# Redesigning an antibody Fv against a DNA ligase

The target is DNA ligase (ATP) from an uncultured Sphingosinicella species.

Target sequence: MISLNRTGCNRWVVLTRRYALKFPRPTSWRDFLVGLRNNLNEARDGNLSGRCPVIAKAPLGFAIVMPRARILTEIEFAGFDYHGFCREHKVQAEPKPDSFGVVAGRVVAVDYGW

Starting Fv, with VH and VL each numbered sequentially: VH: QVQLKQSDAELVKPGASVKISCKASGYTFTDHKIHWVKQKPEQGLDWIGYINPENGKTKYNEKFKDKVTLTADKSSSTASMHLNSLTSEDSAVYFCKRNGALLDYWGQGTTLTVSS VL: DILMTQSHKFMSTSVGDRVSITCKASQDVKTEVAWYQQKPGRSPKVLIYSASYRHTGVPDRFTGSGSGTDFTLTISNVQSEDLTDYFCQQLYSYPDTFGVGTKLELK

Folding the sequences together gives this model.
Amino acid sequence: MISLNRTGCNRWVVLTRRYALKFPRPTSWRDFLVGLRNNLNEARDGNLSGRCPVIAKAPLGFAIVMPRARILTEIEFAGFDYHGFCREHKVQAEPKPDSFGVVAGRVVAVDYGW
Amino acid sequence: QVQLKQSDAELVKPGASVKISCKASGYTFTDHKIHWVKQKPEQGLDWIGYINPENGKTKYNEKFKDKVTLTADKSSSTASMHLNSLTSEDSAVYFCKRNGALLDYWGQGTTLTVSS
Amino acid sequence: DILMTQSHKFMSTSVGDRVSITCKASQDVKTEVAWYQQKPGRSPKVLIYSASYRHTGVPDRFTGSGSGTDFTLTISNVQSEDLTDYFCQQLYSYPDTFGVGTKLELK
């Protein structure tokens, strides 16, 4: 099943069964440049602990590929040690369920390049 | 329902050791760190450290590293704090807690009184 | 260690008033601040996490704001049950550190 998520401020996300593909949002110059930056930052940091890994990338930040994470539910996030996670992994993530997912049985940040 | 139940108040002599326990229920014990906090009367809180019950890993506030040892027993879902070489400065209420983004869980506190 | 300073140990207010309790960090802690309420003889209860997000069951009259070094807990329409102790905690860097607290008293 393939879907396109257009709700992000700076990136569009194509979701497949196994992958999330992130592209800079093409709606304005500013959004596009911020989307490129966010892709470059995630590609740079994608092998650091606590992060959803970047497993493929296009040059200059035009695209990145991550494994598809199962996003935390509201209940799972409520009991999640958000501050401890961010401090332990030295990762910047918004305090919302959408910022975290499960990959291979482990919680990871999925939006950490901003 | 998540609950952290701590052991009863202790009255001990200077120089002795004590163990304060914290029994967790209502969740998978190994999924969350247990933090310990000290509160003296009319003073702020001091973070002591944490233990990760999954692997026994600990982190201590340097202020307490020579005073405190943290352990966890998976079979009884119990975290414990051992305090050694007690002095009157160790008289306080001690809390265990489990952090959460929207749900924060504290034990009821254990009062330790060190008196000759 | 990051020092968390609450400038007022005591603040006087009346039921129905609006009061703001401040906390200053000695260095940038981003938004990694929590606010607690503690009634006598009880364990602390978290009110706010990540500087501005209310914990479960916390009334709307409690709001948190700030980032970096300056943080504020605001209580609008103060109720009699709110006349107790409040303190901040930074969770940005180990060791965790807490403010010494501000006691909210009836004017």
């Amino acid at each position: 099943m393939i879907s396109l998520n257009r709700t992000g401020c700076n990136r569009w996300v194509v979701l497949t069964r196994r992958y999330a593909l992130k592209f800079p949002r093409p709606t304005s110059w500013r959004d596009f440049l911020v989307g490129l930056r966010n892709n470059l930052n995630e590609a740079r940091d994608g092998n650091l602990s606590g992060r959803c890994p970047v497993i493929a990338k296009a040059p200059l930040g035009f695209a990145i590929v991550m494994p598809r994470a199962r996003i935390l539910t509201e209940i799972e996030f409520a009991g999640f040690d958000y501050h401890g996670f961010c401090r332990e992994h030295k990762v910047q993530a918004e305090p919302k369920p959408d910022s975290f997912g499960v990959v291979a049985g482990r919680v990871v940040a999925v939006d950490y390049g901003w | 329902q998540v609950q952290l139940k701590q052991s009863d108040a202790e009255l001990v002599k200077p120089g002795a050791s004590v163990k304060i326990s914290c029994k967790a229920s209502g969740y998978t014990f190994t999924d969350h760190k247990i933090h310990w906090v000290k509160q003296k009367p009319e003073q702020g809180l001091d973070w002591i450290g944490y233990i990760n019950p999954e692997n026994g890993k600990t982190k201590y506030n340097e202020k307490f590293k020579d005073k405190v040892t943290l352990t966890a027993d998976k079979s009884s879902s119990t975290a414990s704090m051992h305090l050694n070489s007690l002095t009157s400065e160790d008289s306080a209420v001690y809390f265990c807690k489990r952090n959460g983004a929207l749900l924060d869980y504290w034990g009821q506190g254990t009062t330790l009184t060190v008196s000759s | 260690d990051i020092l968390m300073t609450q400038s007022h140990k005591f603040m006087s207010t009346s039921v129905g008033d609006r009061v703001s309790i401040t906390c200053k960090a000695s260095q940038d802690v981003k938004t990694e601040v929590a606010w607690y309420q503690q009634k006598p003889g009880r364990s602390p209860k978290v009110l706010i996490y990540s500087a501005s997000y209310r914990h479960t069951g916390v009334p709307d009259r409690f709001t948190g704001s700030g980032s970096g070094t300056d943080f504020t807990l605001t209580i609008s329409n103060v109720q009699s049950e709110d006349l107790t102790d409040y303190f901040c905690q930074q969770l940005y860097s180990y060791p965790d550190t807490f403010g010494v607290g501000t006691k909210l008293e009836l004017k």

All structures and binding outcomes here are computed predictions, not measurements.

1. Relative to the starting design, VL S93E is predicted to make the Fv a better binder. This CDR-L3 position only grazes target R87, whether it holds serine or glutamate. A negative charge near the arginine may offer some longer-range attraction, but no salt bridge appears, so the contacts alone do not explain the gain. The variant becomes the baseline.

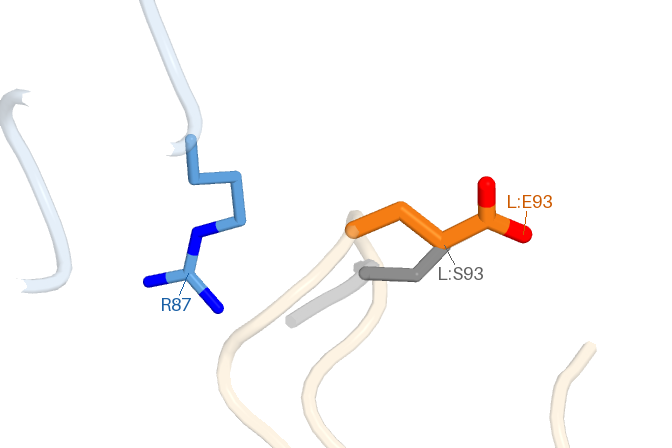
VL S93E beside target R87, with the old side chain in gray, the new one in orange and the target in blue. Here and below, any dashes link polar atoms that lie close in one sampled model; only those that persist from model to model count as bonds in the text.

2. In the VH Y50F/VL Y94E variant, the modelled interaction with the target is weakened. In CDR-L3, VL E94 lies against target R87 as the tyrosine did and adds a salt bridge, while VL Y49 picks up contact with target H83. In CDR-H2, VH F50 loses the tyrosine's faint contact with target E88. Either replacement could be responsible, and the new salt bridge does not rescue the pair. Neither is kept.

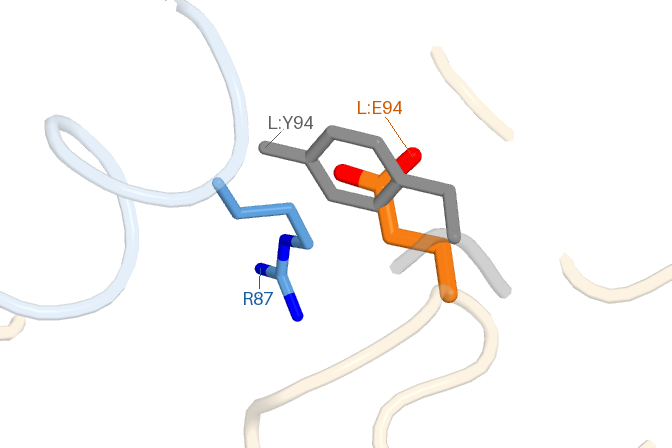
VL Y94E shown with target R87.

3. For VL L91F, predicted affinity is lower than the baseline's. The CDR-L3 phenylalanine still rests on target H83, and its backbone gains a hydrogen bond to target R87. Nearby, however, VL E32 stops packing against target H83, and VL S50 loses its hold on target H83 and P95. The larger ring may crowd its neighbors out of place, and leucine stays.

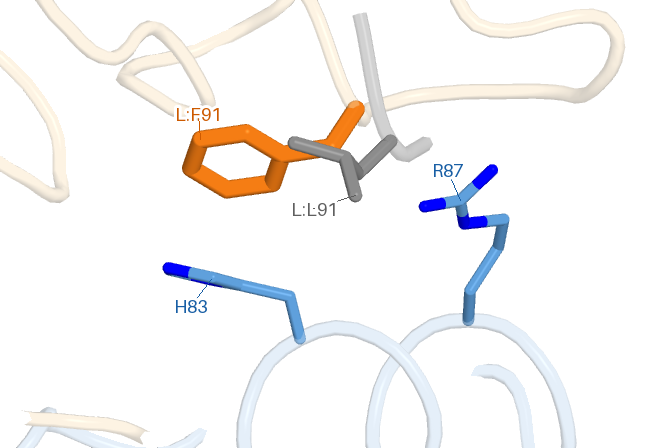
VL L91F with target H83 and R87.

4. VH A101L is expected to make the Fv a poorer binder than the baseline. The CDR-H3 alanine nestles against target F77 while its backbone hydrogen-bonds to the backbones of target A78 and F80. With leucine, no reliable bound arrangement emerges, so the new contacts are unknown. Such a close approach of the main chains plausibly leaves little room for a bigger side chain. Alanine is retained.

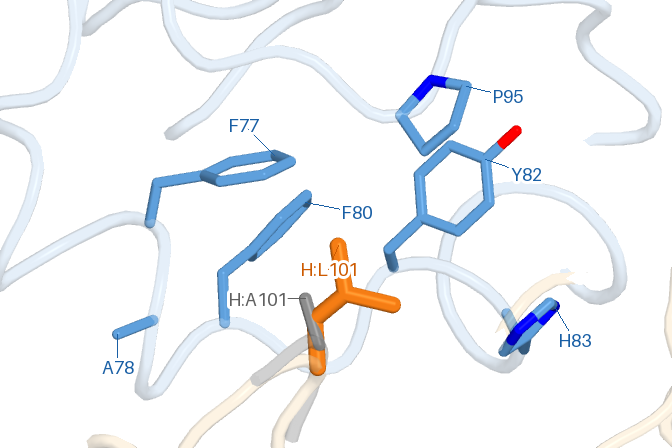
VH A101L among target F77, A78, F80, Y82, H83 and P95.

5. With VL Y92V, the computed interaction weakens. Both residues at this CDR-L3 position merely brush target R87, but the framework residue VL Y49 loses its contact with target P95. The effect looks indirect: the aromatic ring may support the surrounding loops in a way that a short, branched valine cannot. The baseline is unchanged.

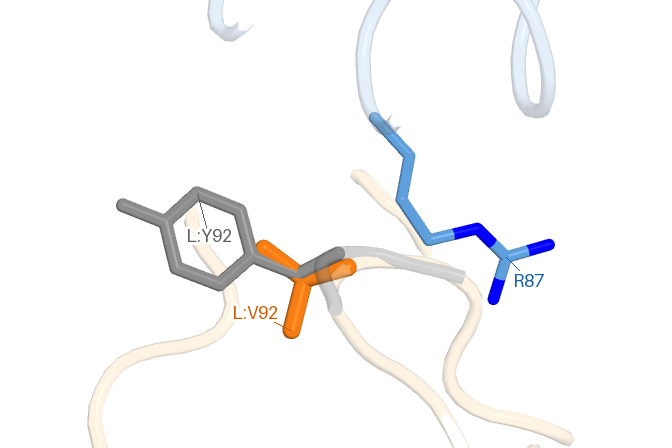
VL Y92V near target R87.

6. The VH A101R variant has a far lower predicted affinity than the baseline. As with leucine, the complex cannot be placed with confidence. Arginine brings length and charge to the spot where alanine's methyl group meets target F77. Together, the two replacements suggest that this side chain must be small for the loop to pair with the target's backbone. Arginine is discarded.

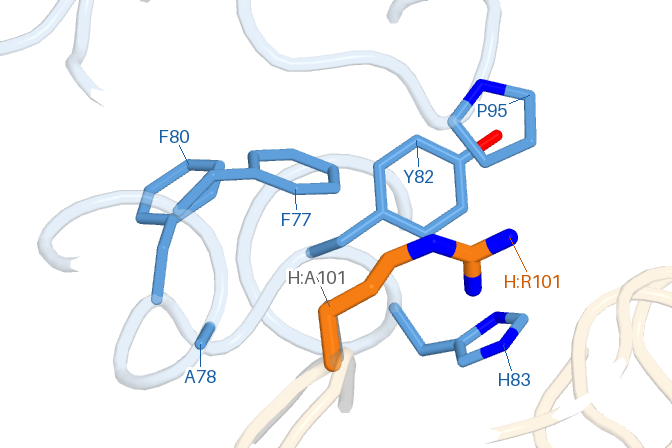
VH A101R among target F77, A78, F80, Y82, H83 and P95.

7. Compared with the baseline, VH H35D/N99K gives a poorer predicted binder. VH D35 in CDR-H1 loses the histidine's slight contact with target D81. VH K99 in CDR-H3 still leans on that aspartate but brings its positive charge close to target R87, which may repel it. VH H32 gains contact with target G79 and VH K33 a salt bridge to target D81, yet the hydrogen bonds from VH R98 to target G79 and VL S50 to target H83 disappear. Both replacements are dropped, their separate effects unresolved.

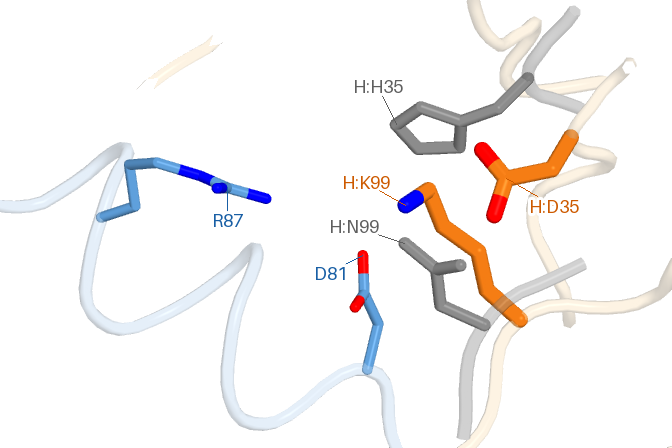
VH H35D/N99K with target D81 and R87.

8. In the VL E32Q variant, the predicted interaction is strengthened. This CDR-L1 residue sits against target H83 and hydrogen-bonds to it both before and after, so the contacts offer no direct explanation. Glutamine keeps roughly the shape of glutamate without the charge, and may therefore cost less to take out of water on binding. It joins VL S93E in the baseline.

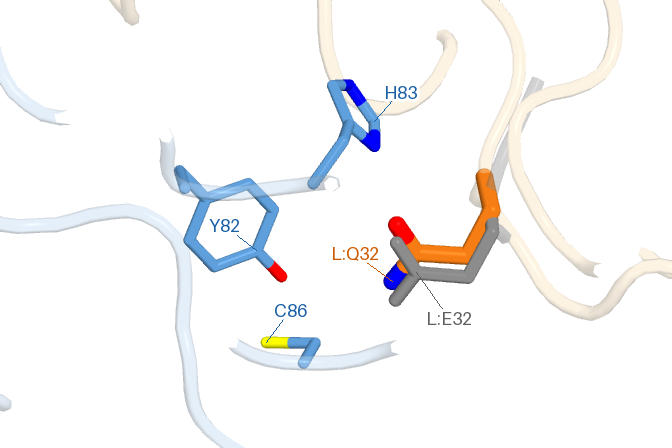
VL E32Q with target Y82, H83 and C86.

9. For VH Y105L/VL L91I, computed affinity falls below the baseline's. VH position 105, in CDR-H3, has no lasting contact with the target in either form. VL I91 stays against target H83 but lacks the backbone hydrogen bond that leucine now makes to target R87. Isoleucine branches closer to the main chain and may disturb that geometry, though an indirect cost from VH Y105L is also possible. New contact between VH H32 and target G79 does not compensate, and the pair is set aside.

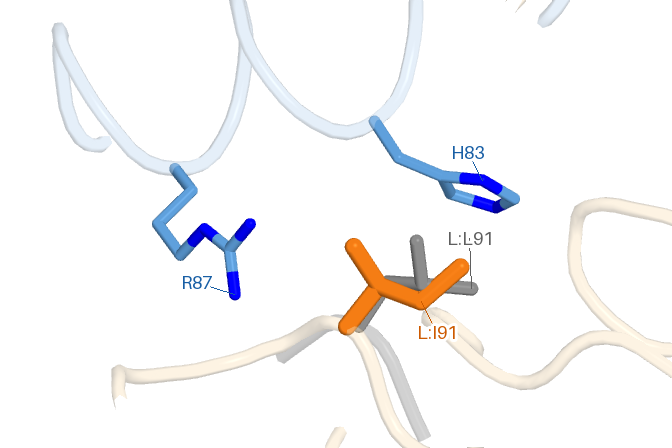
VL L91I with target H83 and R87.

10. VH L102Q/VL Q32H is predicted to make the Fv a better binder than the baseline. In CDR-H3, VH Q102 preserves leucine's packing against target F77 and A78 and its main-chain hydrogen bond to the latter. VL H32 keeps the hydrogen bond to target H83 and spreads its packing across target Y82, H83 and C86. The ring's broader footprint is a plausible contributor, but neither replacement is tested alone. Both enter the baseline.

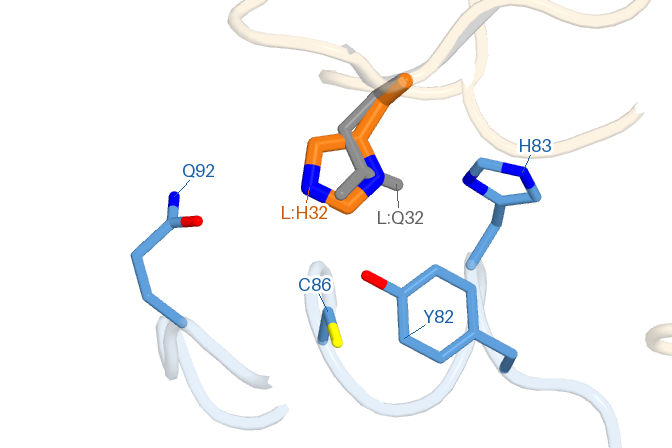
VL Q32H with target Y82, H83, C86 and Q92.

11. With VL Y92F, the modelled interaction is essentially preserved. Phenylalanine makes the same glancing contact with target R87 as tyrosine. Set beside the loss with valine, this suggests that the ring is the useful part of the residue and the hydroxyl is dispensable. With no clear gain, the baseline keeps tyrosine.

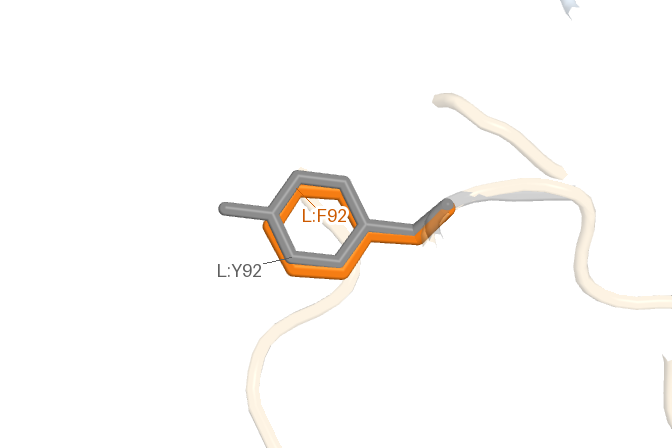
VL Y92F, with no target residue near enough to be drawn.

12. The predicted affinity of VL D96F is far lower than the baseline's. The CDR-L3 aspartate forms a salt bridge with target R87, whereas phenylalanine can only lie against the arginine. The size of the loss suggests that this positive charge needs a negative partner here, and that an aromatic surface is a poor substitute. Aspartate stays.

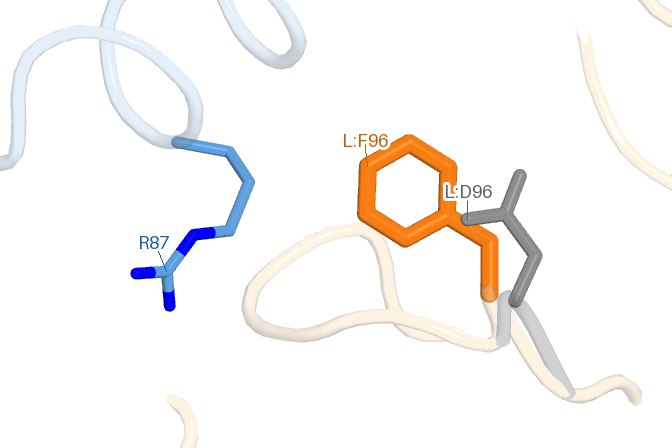
VL D96F beside target R87.

13. Relative to the baseline, VL Y94F is expected to give a roughly equivalent binder. Either ring rests against target R87, so the hydroxyl appears to add little. A flat aromatic face is a common partner for arginine, which also fits the earlier loss with VL Y94E, although that variant carried a second replacement. Tyrosine is retained.

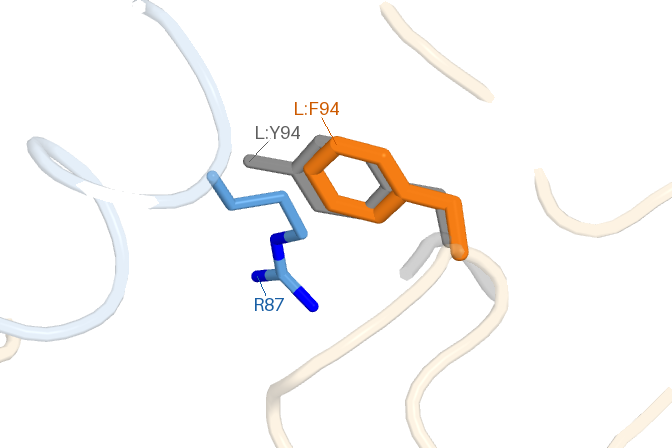
VL Y94F beside target R87.

14. In the VH G100Y/VL L91T variant, the computed interaction is greatly weakened. The CDR-H3 glycine skims target A78 through D81, but tyrosine instead reaches target H83 and R87, and the Fv shifts on the target. VL T91 keeps leucine's contacts and adds a hydrogen bond to target H83. VH Q102 also gains hydrogen bonds, but VH K33 loses its salt bridge to target E88, VH R98 its bond to target G79, and VH A101 its packing against target F77. The added bonds apparently cannot repay that rearrangement, and neither replacement is kept.

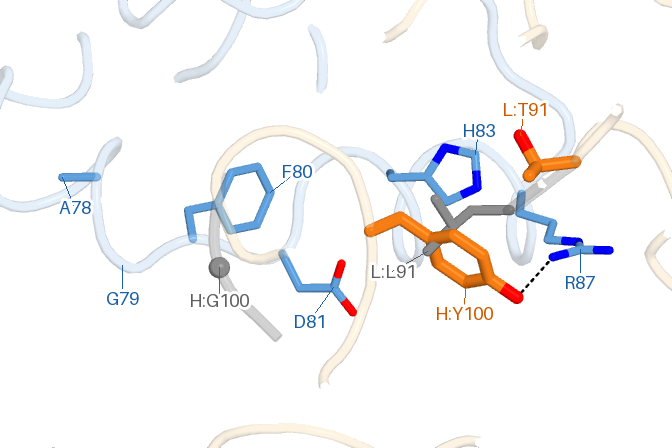
VH G100Y/VL L91T with target A78 through D81, H83 and R87.

15. For VH G100P, modelled affinity is far below the baseline's. Proline presses against target G79, F80 and D81, and VH K33 and N99 gain polar contacts with that aspartate. However, VH R98 loses its hydrogen bond to target G79, and VH A101 loses both its packing against target F77 and its main-chain bond to target A78. Proline's rigid ring probably prevents a loop shape that glycine allows. Glycine stays.

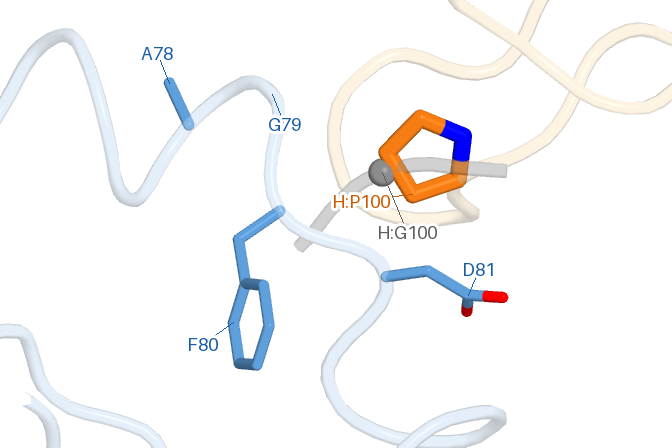
VH G100P with target A78, G79, F80 and D81.

16. VL L91E is predicted to make the Fv a far poorer binder than the baseline. Glutamate retains leucine's contacts with target H83 and R87, but VL Y49 loses its packing against target F77 and its hydrogen bond to target P95. VL S50 now bonds to target H83 through its side chain instead of its backbone. Burying a charge in a site suited to leucine may be costly and unsettle the neighbors. The replacement is rejected.

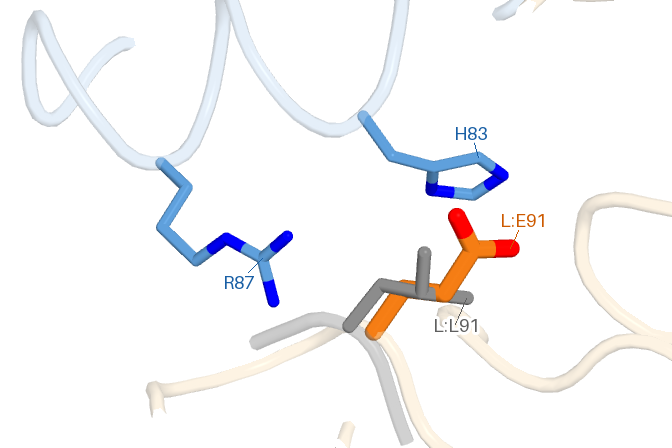
VL L91E with target H83 and R87.

17. With VH G100I/Q102K, the predicted interaction is much weaker. VH I100 lies against target H83, away from the stretch that glycine skims, while VH K102 trades packing for hydrogen bonds to the backbone of target F77, A78 and F80. VH R98, N99 and A101 lose their respective contacts with target G79, D81 and F77. Lysine's share is unknown, but the disruption resembles that in the other variants lacking this glycine. The baseline stands.

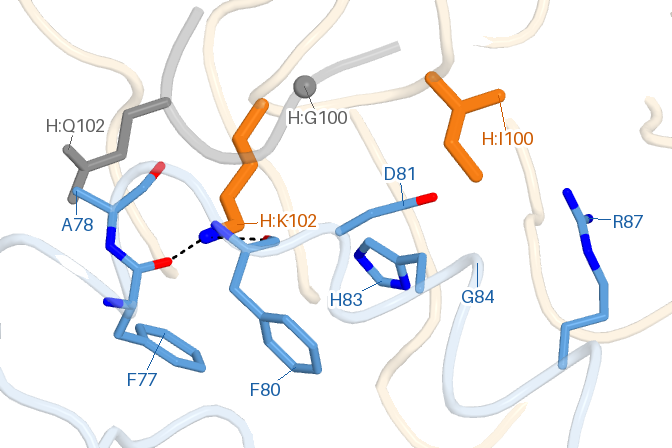
VH G100I/Q102K, with the old binder overlaid on the new pose, near target F77, A78, F80, D81, H83, G84 and R87.

The best design overall is variant 10, which carries VH L102Q and VL E32H/S93E. It is predicted to bind far better than the starting Fv, with moderate confidence in the modelled interface.

Final sequence: VH: QVQLKQSDAELVKPGASVKISCKASGYTFTDHKIHWVKQKPEQGLDWIGYINPENGKTKYNEKFKDKVTLTADKSSSTASMHLNSLTSEDSAVYFCKRNGAQLDYWGQGTTLTVSS VL: DILMTQSHKFMSTSVGDRVSITCKASQDVKTHVAWYQQKPGRSPKVLIYSASYRHTGVPDRFTGSGSGTDFTLTISNVQSEDLTDYFCQQLYEYPDTFGVGTKLELK

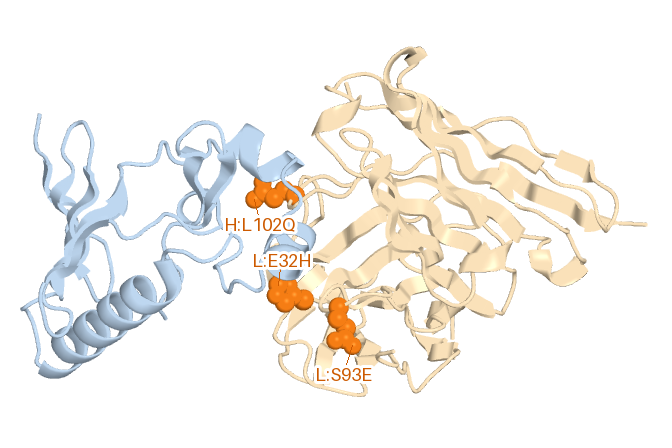
The whole final complex, with the target in pale blue, the binder in pale orange and the side chains that differ from the start as orange spheres.

Against this target, the predictions favor a CDR-H3 that lies close along target F77 through D81. VH positions 101 to 103 pair with the target's backbone, flanked by VH R98 at target G79 and VH N99 at target D81. That arrangement appears to need flexible glycine at VH 100 and small alanine at VH 101, while VH 102 accommodates leucine or glutamine. Outside this loop, VH K33 supplies a positive partner for target E88.

On VL, the predictions favor leucine at 91 and a neutral hydrogen-bonding residue, glutamine or histidine, at 32, both facing target H83. Target R87 is best served by aspartate at VL 96 and an aromatic ring at VL 94, with glutamate at VL 93 and another ring at VL 92 on the periphery. VL Y49, S50 and Y53 complete the interface around target P95.

The modelled results argue against bulk or rigidity at VH 100, larger side chains at VH 101, a ring or negative charge at VL 91, and loss of the VL D96 salt bridge. They also caution against judging a replacement by its new contacts alone, since several variants gain a hydrogen bond or salt bridge and still lose predicted affinity.